# Side-chain swaps in a minibinder against a nuclease-like protein

The target is a predicted micrococcal nuclease-like protein from Robiginitalea biformata, possibly a single domain of it.

Target sequence: MVVGAEFNSQAKIEELTGRVVGITDGDTFTLLKHDSTTVKIRLASIDCPERKQAYSAKAKEFVSNAIFGKEVRVEIQSFDRYRRAIALVYYGRKCLNEELLKNGFAWHYKKYSKDARLQSMEDKARKLRRGLWADAHPVAPWNWRER

Starting minibinder sequence: MEQEEKEALGRTFDDEEEREAWIAARRNKRNSKRALKLLKEVEEKARESGSEDLKEQAKELRKLAKKLKKRHKKYQKRYERLKKEGKRRARRAQ

In silico complex, binder last:
């Protein structure tokens, strides 16, 4: 039982590898583990545009091009109440969580993360007008949800 | 650099729209083939285990493969049209 990990969302509790067999949206995908079971992965510390929000399809496309059908390494920090693994995801020498920020396909989710390095990546993408930052008035996904 | 972008470096395109269509066509073709291969693997595992989760994942992979094949055809036709238009423009400029 992983009770303590749920209350310590920043600590790594498990490392997995597996094949990406489905992309739900820019920050959620399905991993097929080597024991032939699946787990839903939610990218830690970031928030991608919501399904009906601008750039949602582009974020999903970016993630699909990066990881679909490939073996990835997943560092799980916790499980949420929906049994999704909250994680950092690595492919090759890259971190997907970071690449989404750098390319303007995700927001740093400051409600759940105080990581200054991730914030710096978002700030740079904003300055360079990358991806969703080319929009004059981008709306954060957590604000979009309250509409 | 993505494989399709690397392959594009060795080719001549009339404009960026033509280049983008060519890259998209090849990307969707590769991803469609990848989805079909993965579908076969997931279907086999679903049969062996009886897993409802794997059955549902196979259904989603089948839908995805079909969608990617349609996208490939769309971008391939767009590329072919843009290539033809580029040749027509070049003849008129002579």
């Amino acid at each position: 039982m992983v009770v303590g990990a749920e209350f310590n969302s920043q600590a790594k509790i498990e490392e997995l590898t597996g094949r990406v067999v489905g992309i739900t949206d820019g920050d959620t995908f399905t991993l097929l583990k080597h024991d032939s079971t699946t787990v839903k992965i939610r990218l830690a510390s970031i928030d991608c545009p919501e399904r009906k929000q601008a750039y949602s399809a582009k974020a999903k496309e970016f993630v699909s091009n990066a990881i679909f059908g490939k073996e990835v390494r997943v560092e799980i920090q916790s499980f949420d109440r929906y049994r999704r693994a909250i994680a950092l995801v690595y492919y090759g020498r890259k971190c997907l969580n970071e690449e989404l920020l750098k390319n303007g396909f995700a927001w740093h989710y400051k409600k759940y993360s105080k990581d200054a390095r991730l914030q710096s990546m978002e700030d740079k993408a904003r300055k360079l007008r990358r991806g969703l930052w080319a929009d004059a008035h981008p709306v954060a996904p957590w604000n979009w949800r309250e509409r | 650099m993505e494989q399709e972008e690397k392959e594009a470096l060795g080719r001549t395109f009339d404009d960026e729209e033509e280049r983008e269509a060519w890259i998209a066509a090849r990307r969707n073709k590769r991803n469609s083939k990848r989805a079909l291969k993965l579908l076969k693997e997931v279907e086999e595992k679903a049969r062996e285990s009886g897993s409802e989760d794997l059955k549902e994942q196979a259904k989603e992979l089948r839908k995805l493969a079909k969608k990617l094949k349609k996208r490939h055809k769309k971008y391939q036709k767009r590329y072919e049209r843009l290539k033809k238009e580029g040749k027509r423009r070049a003849r008129r400029a002579q």

All structures and binding effects described here were computed, and none was measured.

## 1. Leu38→Ile / Leu54→Gln

Swapping Leu38→Ile / Leu54→Gln in the starting binder brought a large predicted loss. Leu38, on the binder's second helix, had rested against the target's Arg19, Val21, Phe68 and Gly69, while Leu54, on the third helix, only grazed the target's Leu32, Ser36 and Thr38. The variant could not be placed reliably on the target, so its contacts were unknown.

Isoleucine branches closer to the backbone than leucine and may have fitted this largely nonpolar patch poorly. Glutamine may also have disturbed the third helix's packing, and the two effects could not be separated. The starting design remained the running best.

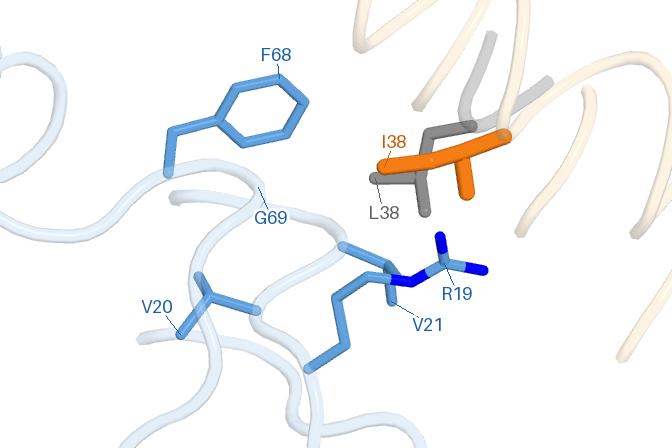
The binder's Leu38→Ile swap is shown with Arg19, Val20, Val21, Phe68 and Gly69 of the target, with the old side chain gray, the new one orange and target residues blue. The close-ups each come from a single predicted structure, whose polar contacts are dashed; only those that persist from model to model count as bonds in the text.

## 2. Lys45→Ser

The binder swap Lys45→Ser was strongly disfavored by the calculation. From the second helix, Lys45 had laid its long chain against the target's Leu32 and hydrogen-bonded to the target's Ser36. With serine, no trustworthy arrangement of the complex emerged. Serine can form hydrogen bonds too, but it probably lacked both the reach and the nonpolar surface needed here. Lys45 stayed.

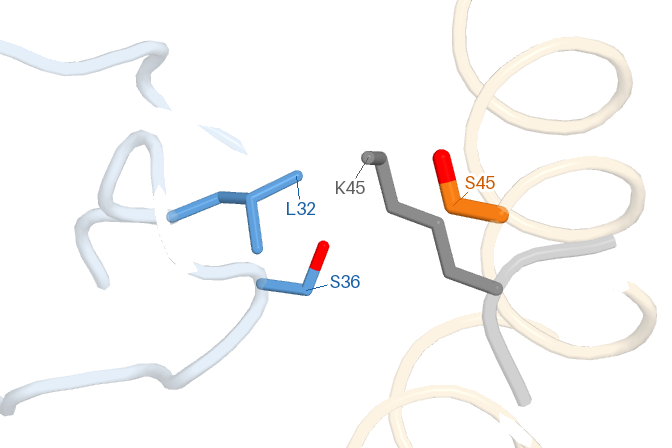
Lys45→Ser on the binder appears beside the target's Leu32 and Ser36.

## 3. Ser32→Phe / Lys67→Glu

Predicted binding was improved by Ser32→Phe / Lys67→Glu. Binder position 32, on the second helix, had no lasting contact with the target before or after. On the third helix, Lys67 had also lacked a partner, but Glu67 formed a salt bridge with the target's Lys60. Elsewhere, the binder's Asn31, Gln57 and Arg71 picked up contacts with the target's Asn65, Thr30 and Glu61, respectively, while the binder's Arg34 left the target's Gly69.

Replacing a positive charge with a negative one near a target lysine plausibly helped, although Phe32 could have contributed indirectly. Both swaps entered the running best.

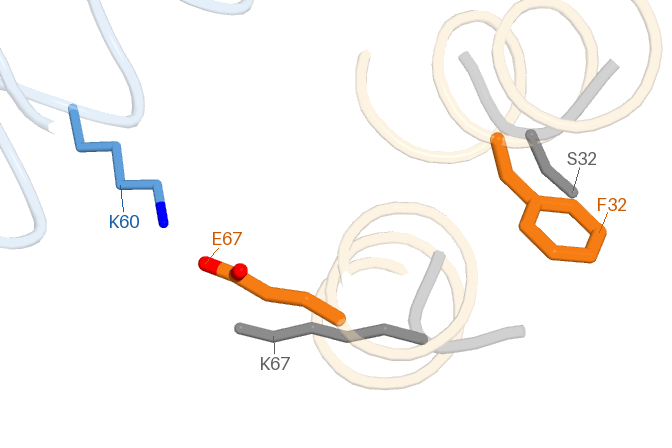
The binder's Lys67→Glu and Ser32→Phe swaps are drawn with the target's Lys60.

## 4. Arg27→Ile / Arg71→Met

A large predicted loss followed Arg27→Ile / Arg71→Met. On the binder's second helix, isoleucine still touched the target's Asn65, as arginine had. On the third, methionine did not keep Arg71's contact with the target's Glu61. The binder also shifted on the target, and its Asn31 lost a hydrogen bond to Asn65.

These polar target residues may have been poorly served by two nonpolar replacements, but neither swap could be blamed individually. Both arginines were retained.

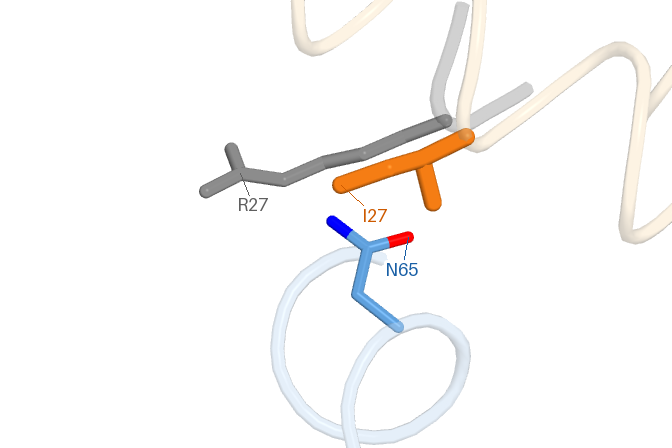
Arg27→Ile on the binder is shown next to the target's Asn65.

## 5. Arg34→Glu

The calculation favored Arg34→Glu, on the binder's second helix. In the running best, Arg34 had been close to the target's Lys70, putting like charges together. Glutamate removed that pairing and lay against the target's Phe68 and Gly69. Relief of repulsion in this setting was a reasonable explanation, perhaps helped by the closer fit. Glu34 was carried forward.

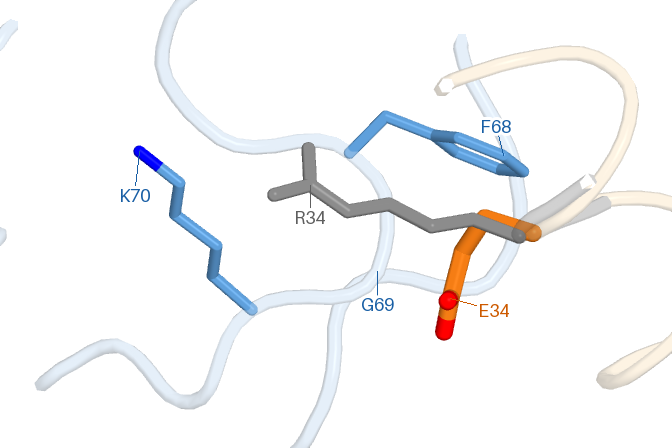
The binder's Arg34→Glu swap is seen with the target's Phe68, Gly69 and Lys70.

## 6. Leu61→Val

With Leu61→Val, predicted binding was sharply reduced. Leu61, on the binder's third helix, had leaned on the ring of the target's Phe68, a loop residue. The shorter valine touched the target's Val21 instead. The binder's Leu68 came into contact with the ring, but its Asn31 and Glu34 lost theirs, and Glu34 also left the target's Gly69.

Being hydrophobic was apparently not enough: leucine's length and shape seemed to organize the packing around the ring. The running best kept Leu61.

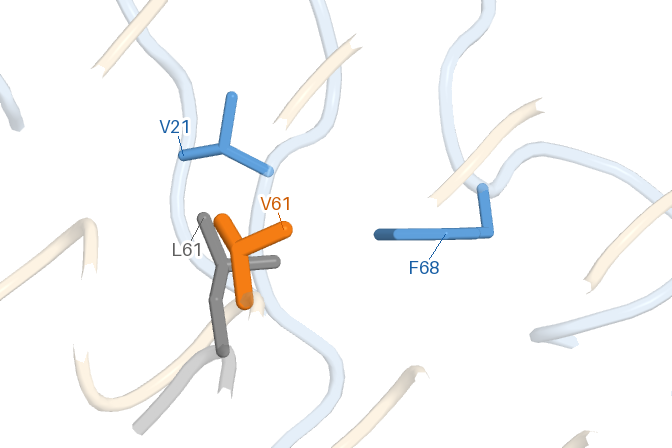
Leu61→Val on the binder is drawn with the target's Val21 and Phe68.

## 7. Asn28→Gln / Leu68→Phe

The pair Asn28→Gln / Leu68→Phe gave a predicted gain. Asn28, on the binder's second helix, had only brushed the target's Glu61, whereas the longer glutamine hydrogen-bonded to the target's Asn65. On the third helix, Leu68 had made no consistent contact, but the binder's new Phe68 settled against the target's Ser64 and the target's own Phe68. The binder's Arg71 also gained a salt bridge with Glu61.

Both larger side chains seemed to span gaps, one with an amide facing an amide and the other with a ring facing a ring. Their separate contributions were unknown, and together they joined the running best.

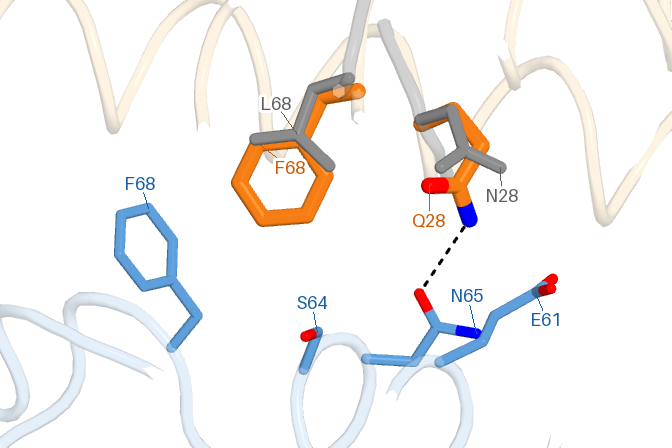
The binder's Leu68→Phe and Asn28→Gln swaps appear with the target's Glu61, Ser64, Asn65 and Phe68.

## 8. Glu2→Leu / Leu61→Gln

Glu2→Leu / Leu61→Gln was disfavored by the calculation. Glu2, in a loop at the start of the binder, had made only glancing contact with the target's Asn65, and leucine did not maintain it. Gln61 gave up leucine's contact with the target's Phe68 and instead lay against the target's Val21, hydrogen-bonding to its backbone. The salt bridge from binder Arg71 to target Glu61 disappeared as well.

As with valine, contact with Val21 seemed a poor substitute for covering the ring, though the swap at position 2 may have played a part. Neither swap was kept.

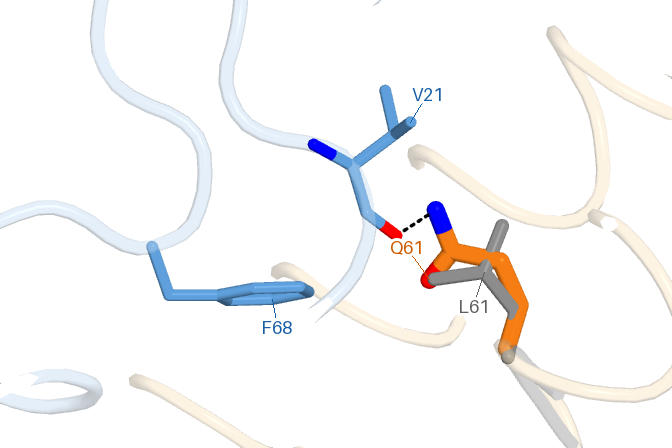
Leu61→Gln on the binder is shown beside the target's Val21 and Phe68.

## 9. Ala35→Tyr / Gln57→Lys

Predicted binding was greatly reduced by Ala35→Tyr / Gln57→Lys. Ala35, on the binder's second helix, had sat against the target's Phe68. Gln57, on the third, had hydrogen-bonded to the backbone of the target's Val21 and touched both Val21 and Thr30. The variant yielded no dependable model of the complex.

Tyrosine may have been too bulky for a space that suited a methyl group, and lysine could not reproduce the hydrogen bonding of an amide. Either could have caused the loss, and the running best stood.

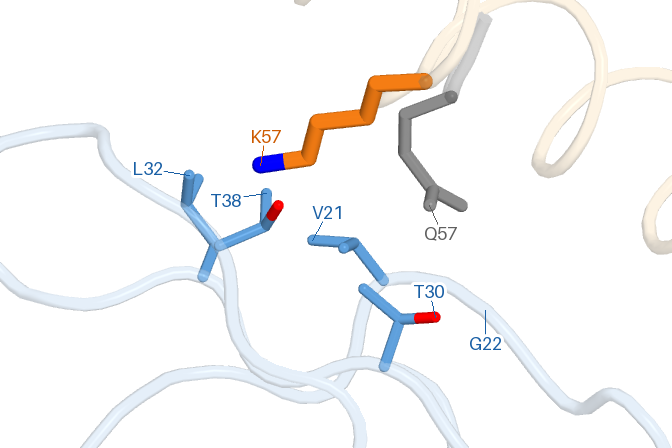
The binder's Gln57→Lys swap, with the variant overlaid on the earlier design's pose, is drawn with the target's Val21, Gly22, Thr30, Leu32 and Thr38.

## 10. Asn31→Gln

Asn31→Gln left predicted binding essentially unchanged. On the binder's second helix, Asn31 had hydrogen-bonded to the target's Asn65. Glutamine preserved that bond, added one to the target's Ser64, and touched both Ser64 and the target's Phe68. The added contacts brought no clear benefit, perhaps because ordering a longer, more flexible side chain carried a cost. Asn31 remained.

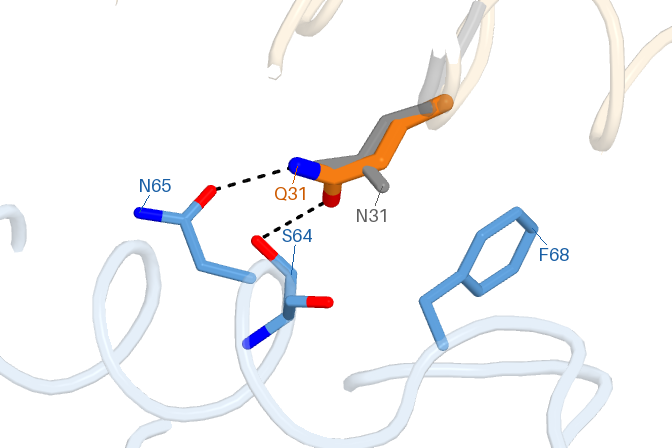
Asn31→Gln on the binder appears with the target's Ser64, Asn65 and Phe68.

## 11. Lys37→Glu / Glu67→Thr

Neither a clear predicted gain nor a loss came from Lys37→Glu / Glu67→Thr. Binder position 37, on the second helix, did not engage the target with either residue. Thr67 gave up the salt bridge to the target's Lys60 and found no other partner.

That bridge therefore looked dispensable. The gain in variant 3 may have owed more to removing Lys67, or to adding Phe32, than to the bridge itself. The running best was retained.

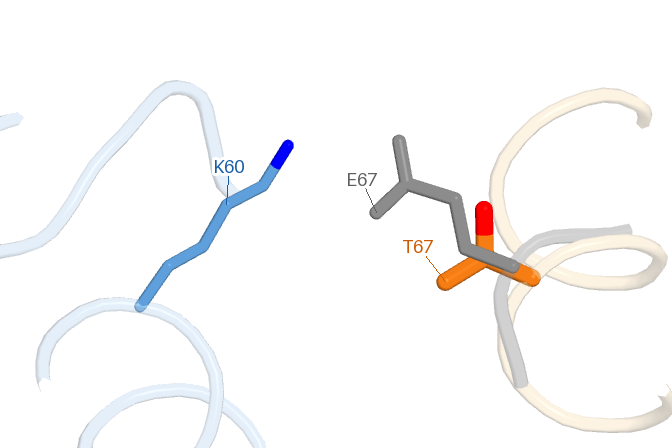
The binder's Glu67→Thr swap is shown with the target's Lys60.

## 12. Asn31→Leu / Glu41→Asp

After Asn31→Leu / Glu41→Asp, predicted binding was about the same. The binder's Leu31 traded the hydrogen bond to the target's Asn65 for packing against the target's Ser64 and Phe68. Further along the second helix, the shorter Asp41 lost glutamate's salt bridge with the target's Arg19. The binder's Lys45 still touched the target's Ser36 but no longer hydrogen-bonded to it. Binder Leu61 gained contact with target Val21, and binder Glu34 lost target Gly69.

New packing may have offset the lost polar contacts, or those contacts may have mattered little. Neither swap was adopted.

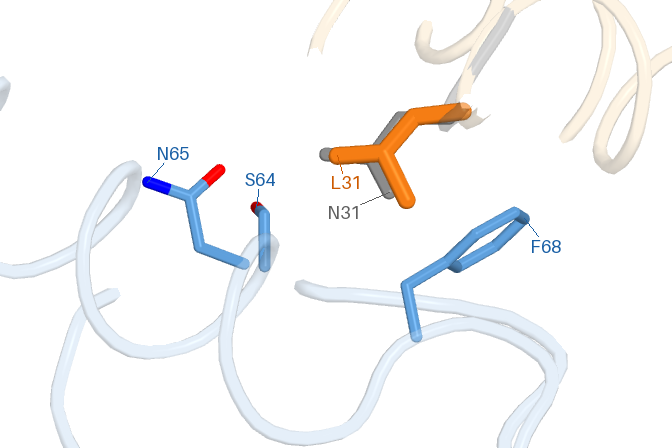
Asn31→Leu on the binder is drawn beside the target's Ser64, Asn65 and Phe68.

## 13. Asn31→Asp

The swap Asn31→Asp produced a predicted loss. The binder's aspartate hydrogen-bonded to the target's Ser64 instead of Asn65 and touched the target's Phe68. Since leucine had also given up the Asn65 bond without a net penalty, charge was the likelier cause. A carboxylate is costly to shield from water beside an aromatic ring, and the glutamine and leucine tolerated here were both neutral. Asn31 again stayed.

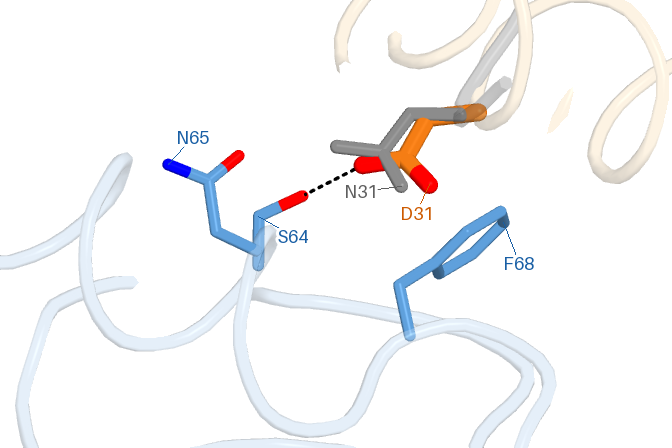
The binder's Asn31→Asp swap is seen with the target's Ser64, Asn65 and Phe68.

## 14. Leu61→Gly / Phe68→Leu

The calculation strongly disfavored Leu61→Gly / Phe68→Leu, both on the binder's third helix. Glycine lost Leu61's contact with the target's Phe68, and Leu68 only skimmed that ring and the target's Ser64. The binder's Glu34 also came away from the target's Phe68 and Gly69.

Both swaps stripped nonpolar surface from around the same ring, and glycine may also have weakened the helix. The result agreed with the earlier losses at position 61, without isolating either swap. The running best did not change.

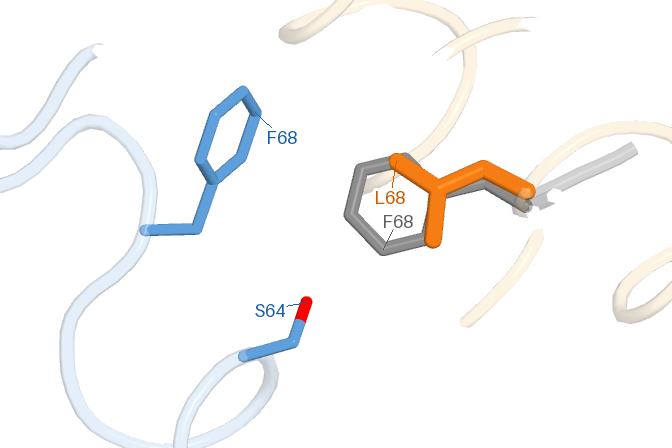
Phe68→Leu on the binder is shown with the target's Ser64 and Phe68.

## 15. Glu34→Arg / Arg71→Ile

Predicted binding was little changed by Glu34→Arg / Arg71→Ile. In the running best, the binder's Glu34 had formed a salt bridge with the target's Arg19 and touched the target's Phe68 and Gly69. Arginine lost Arg19 and Gly69 but stayed against Phe68 and hydrogen-bonded to its backbone. The binder's Ile71 hardly reached the target's Glu61, so that salt bridge went too. Meanwhile, binder Lys45 and Leu61 gained contact with target Leu32 and Val21, respectively.

The contacts did not fully explain this tolerance. It suggested that the advantage of Glu34 depended on its surroundings, and that losing Arg71 need not have caused the loss in variant 4. Neither swap was carried forward.

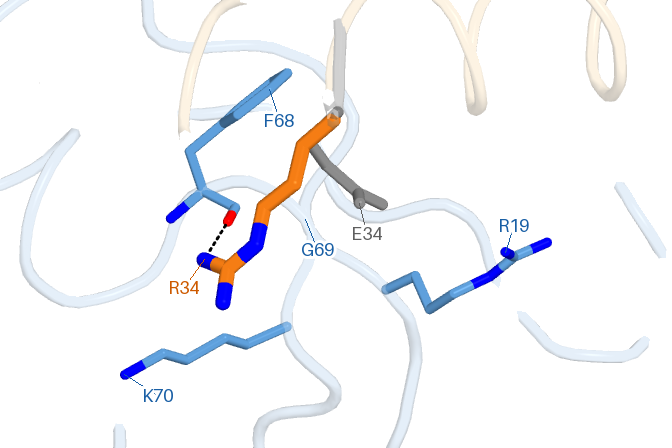
The binder's Glu34→Arg swap appears with the target's Arg19, Phe68, Gly69 and Lys70.

## The final design

The overall best was variant 7, carrying Asn28→Gln / Ser32→Phe / Arg34→Glu / Lys67→Glu / Leu68→Phe. It showed a large predicted gain over the starting design, and its interface was modelled with confidence.

Final sequence: MEQEEKEALGRTFDDEEEREAWIAARRQKRNFKEALKLLKEVEEKARESGSEDLKEQAKELRKLAKEFKKRHKKYQKRYERLKKEGKRRARRAQ

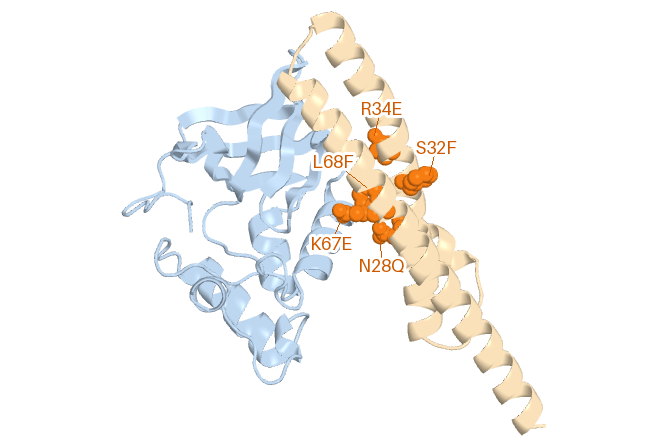
The whole final complex is shown with the target pale blue, the binder pale orange and side chains that differ from the start as orange spheres.

## What this target wants from a binder

The predictions favored a close nonpolar fit around the target's Phe68, supplied by binder Ala35, Leu38, Leu61, Leu64 and Phe68. The clearest preference was for leucine at 61, where every variant with a replacement lost ground. Leucine at 38, a small residue at 35 and an aromatic ring at 68 were supported only by paired swaps, and Leu64 was never varied.

Around this center, the calculation favored polar side chains with enough reach: binder Lys45 toward target Ser36 and, less certainly, binder Gln57 toward the backbone of target Val21 and binder Gln28 toward target Asn65. Binder position 31 accepted neutral residues, whether amide or nonpolar. Glutamate was favored at binder position 34, near the target's Arg19 and Lys70, though not in every setting. The salt bridges from binder positions 41, 67 and 71 could each be lost in a paired swap with little predicted cost.

The predictions argued against shrinking binder position 45 or 61, placing a negative charge at 31, making both 27 and 71 nonpolar, and combining a bulky residue at 35 with lysine at 57.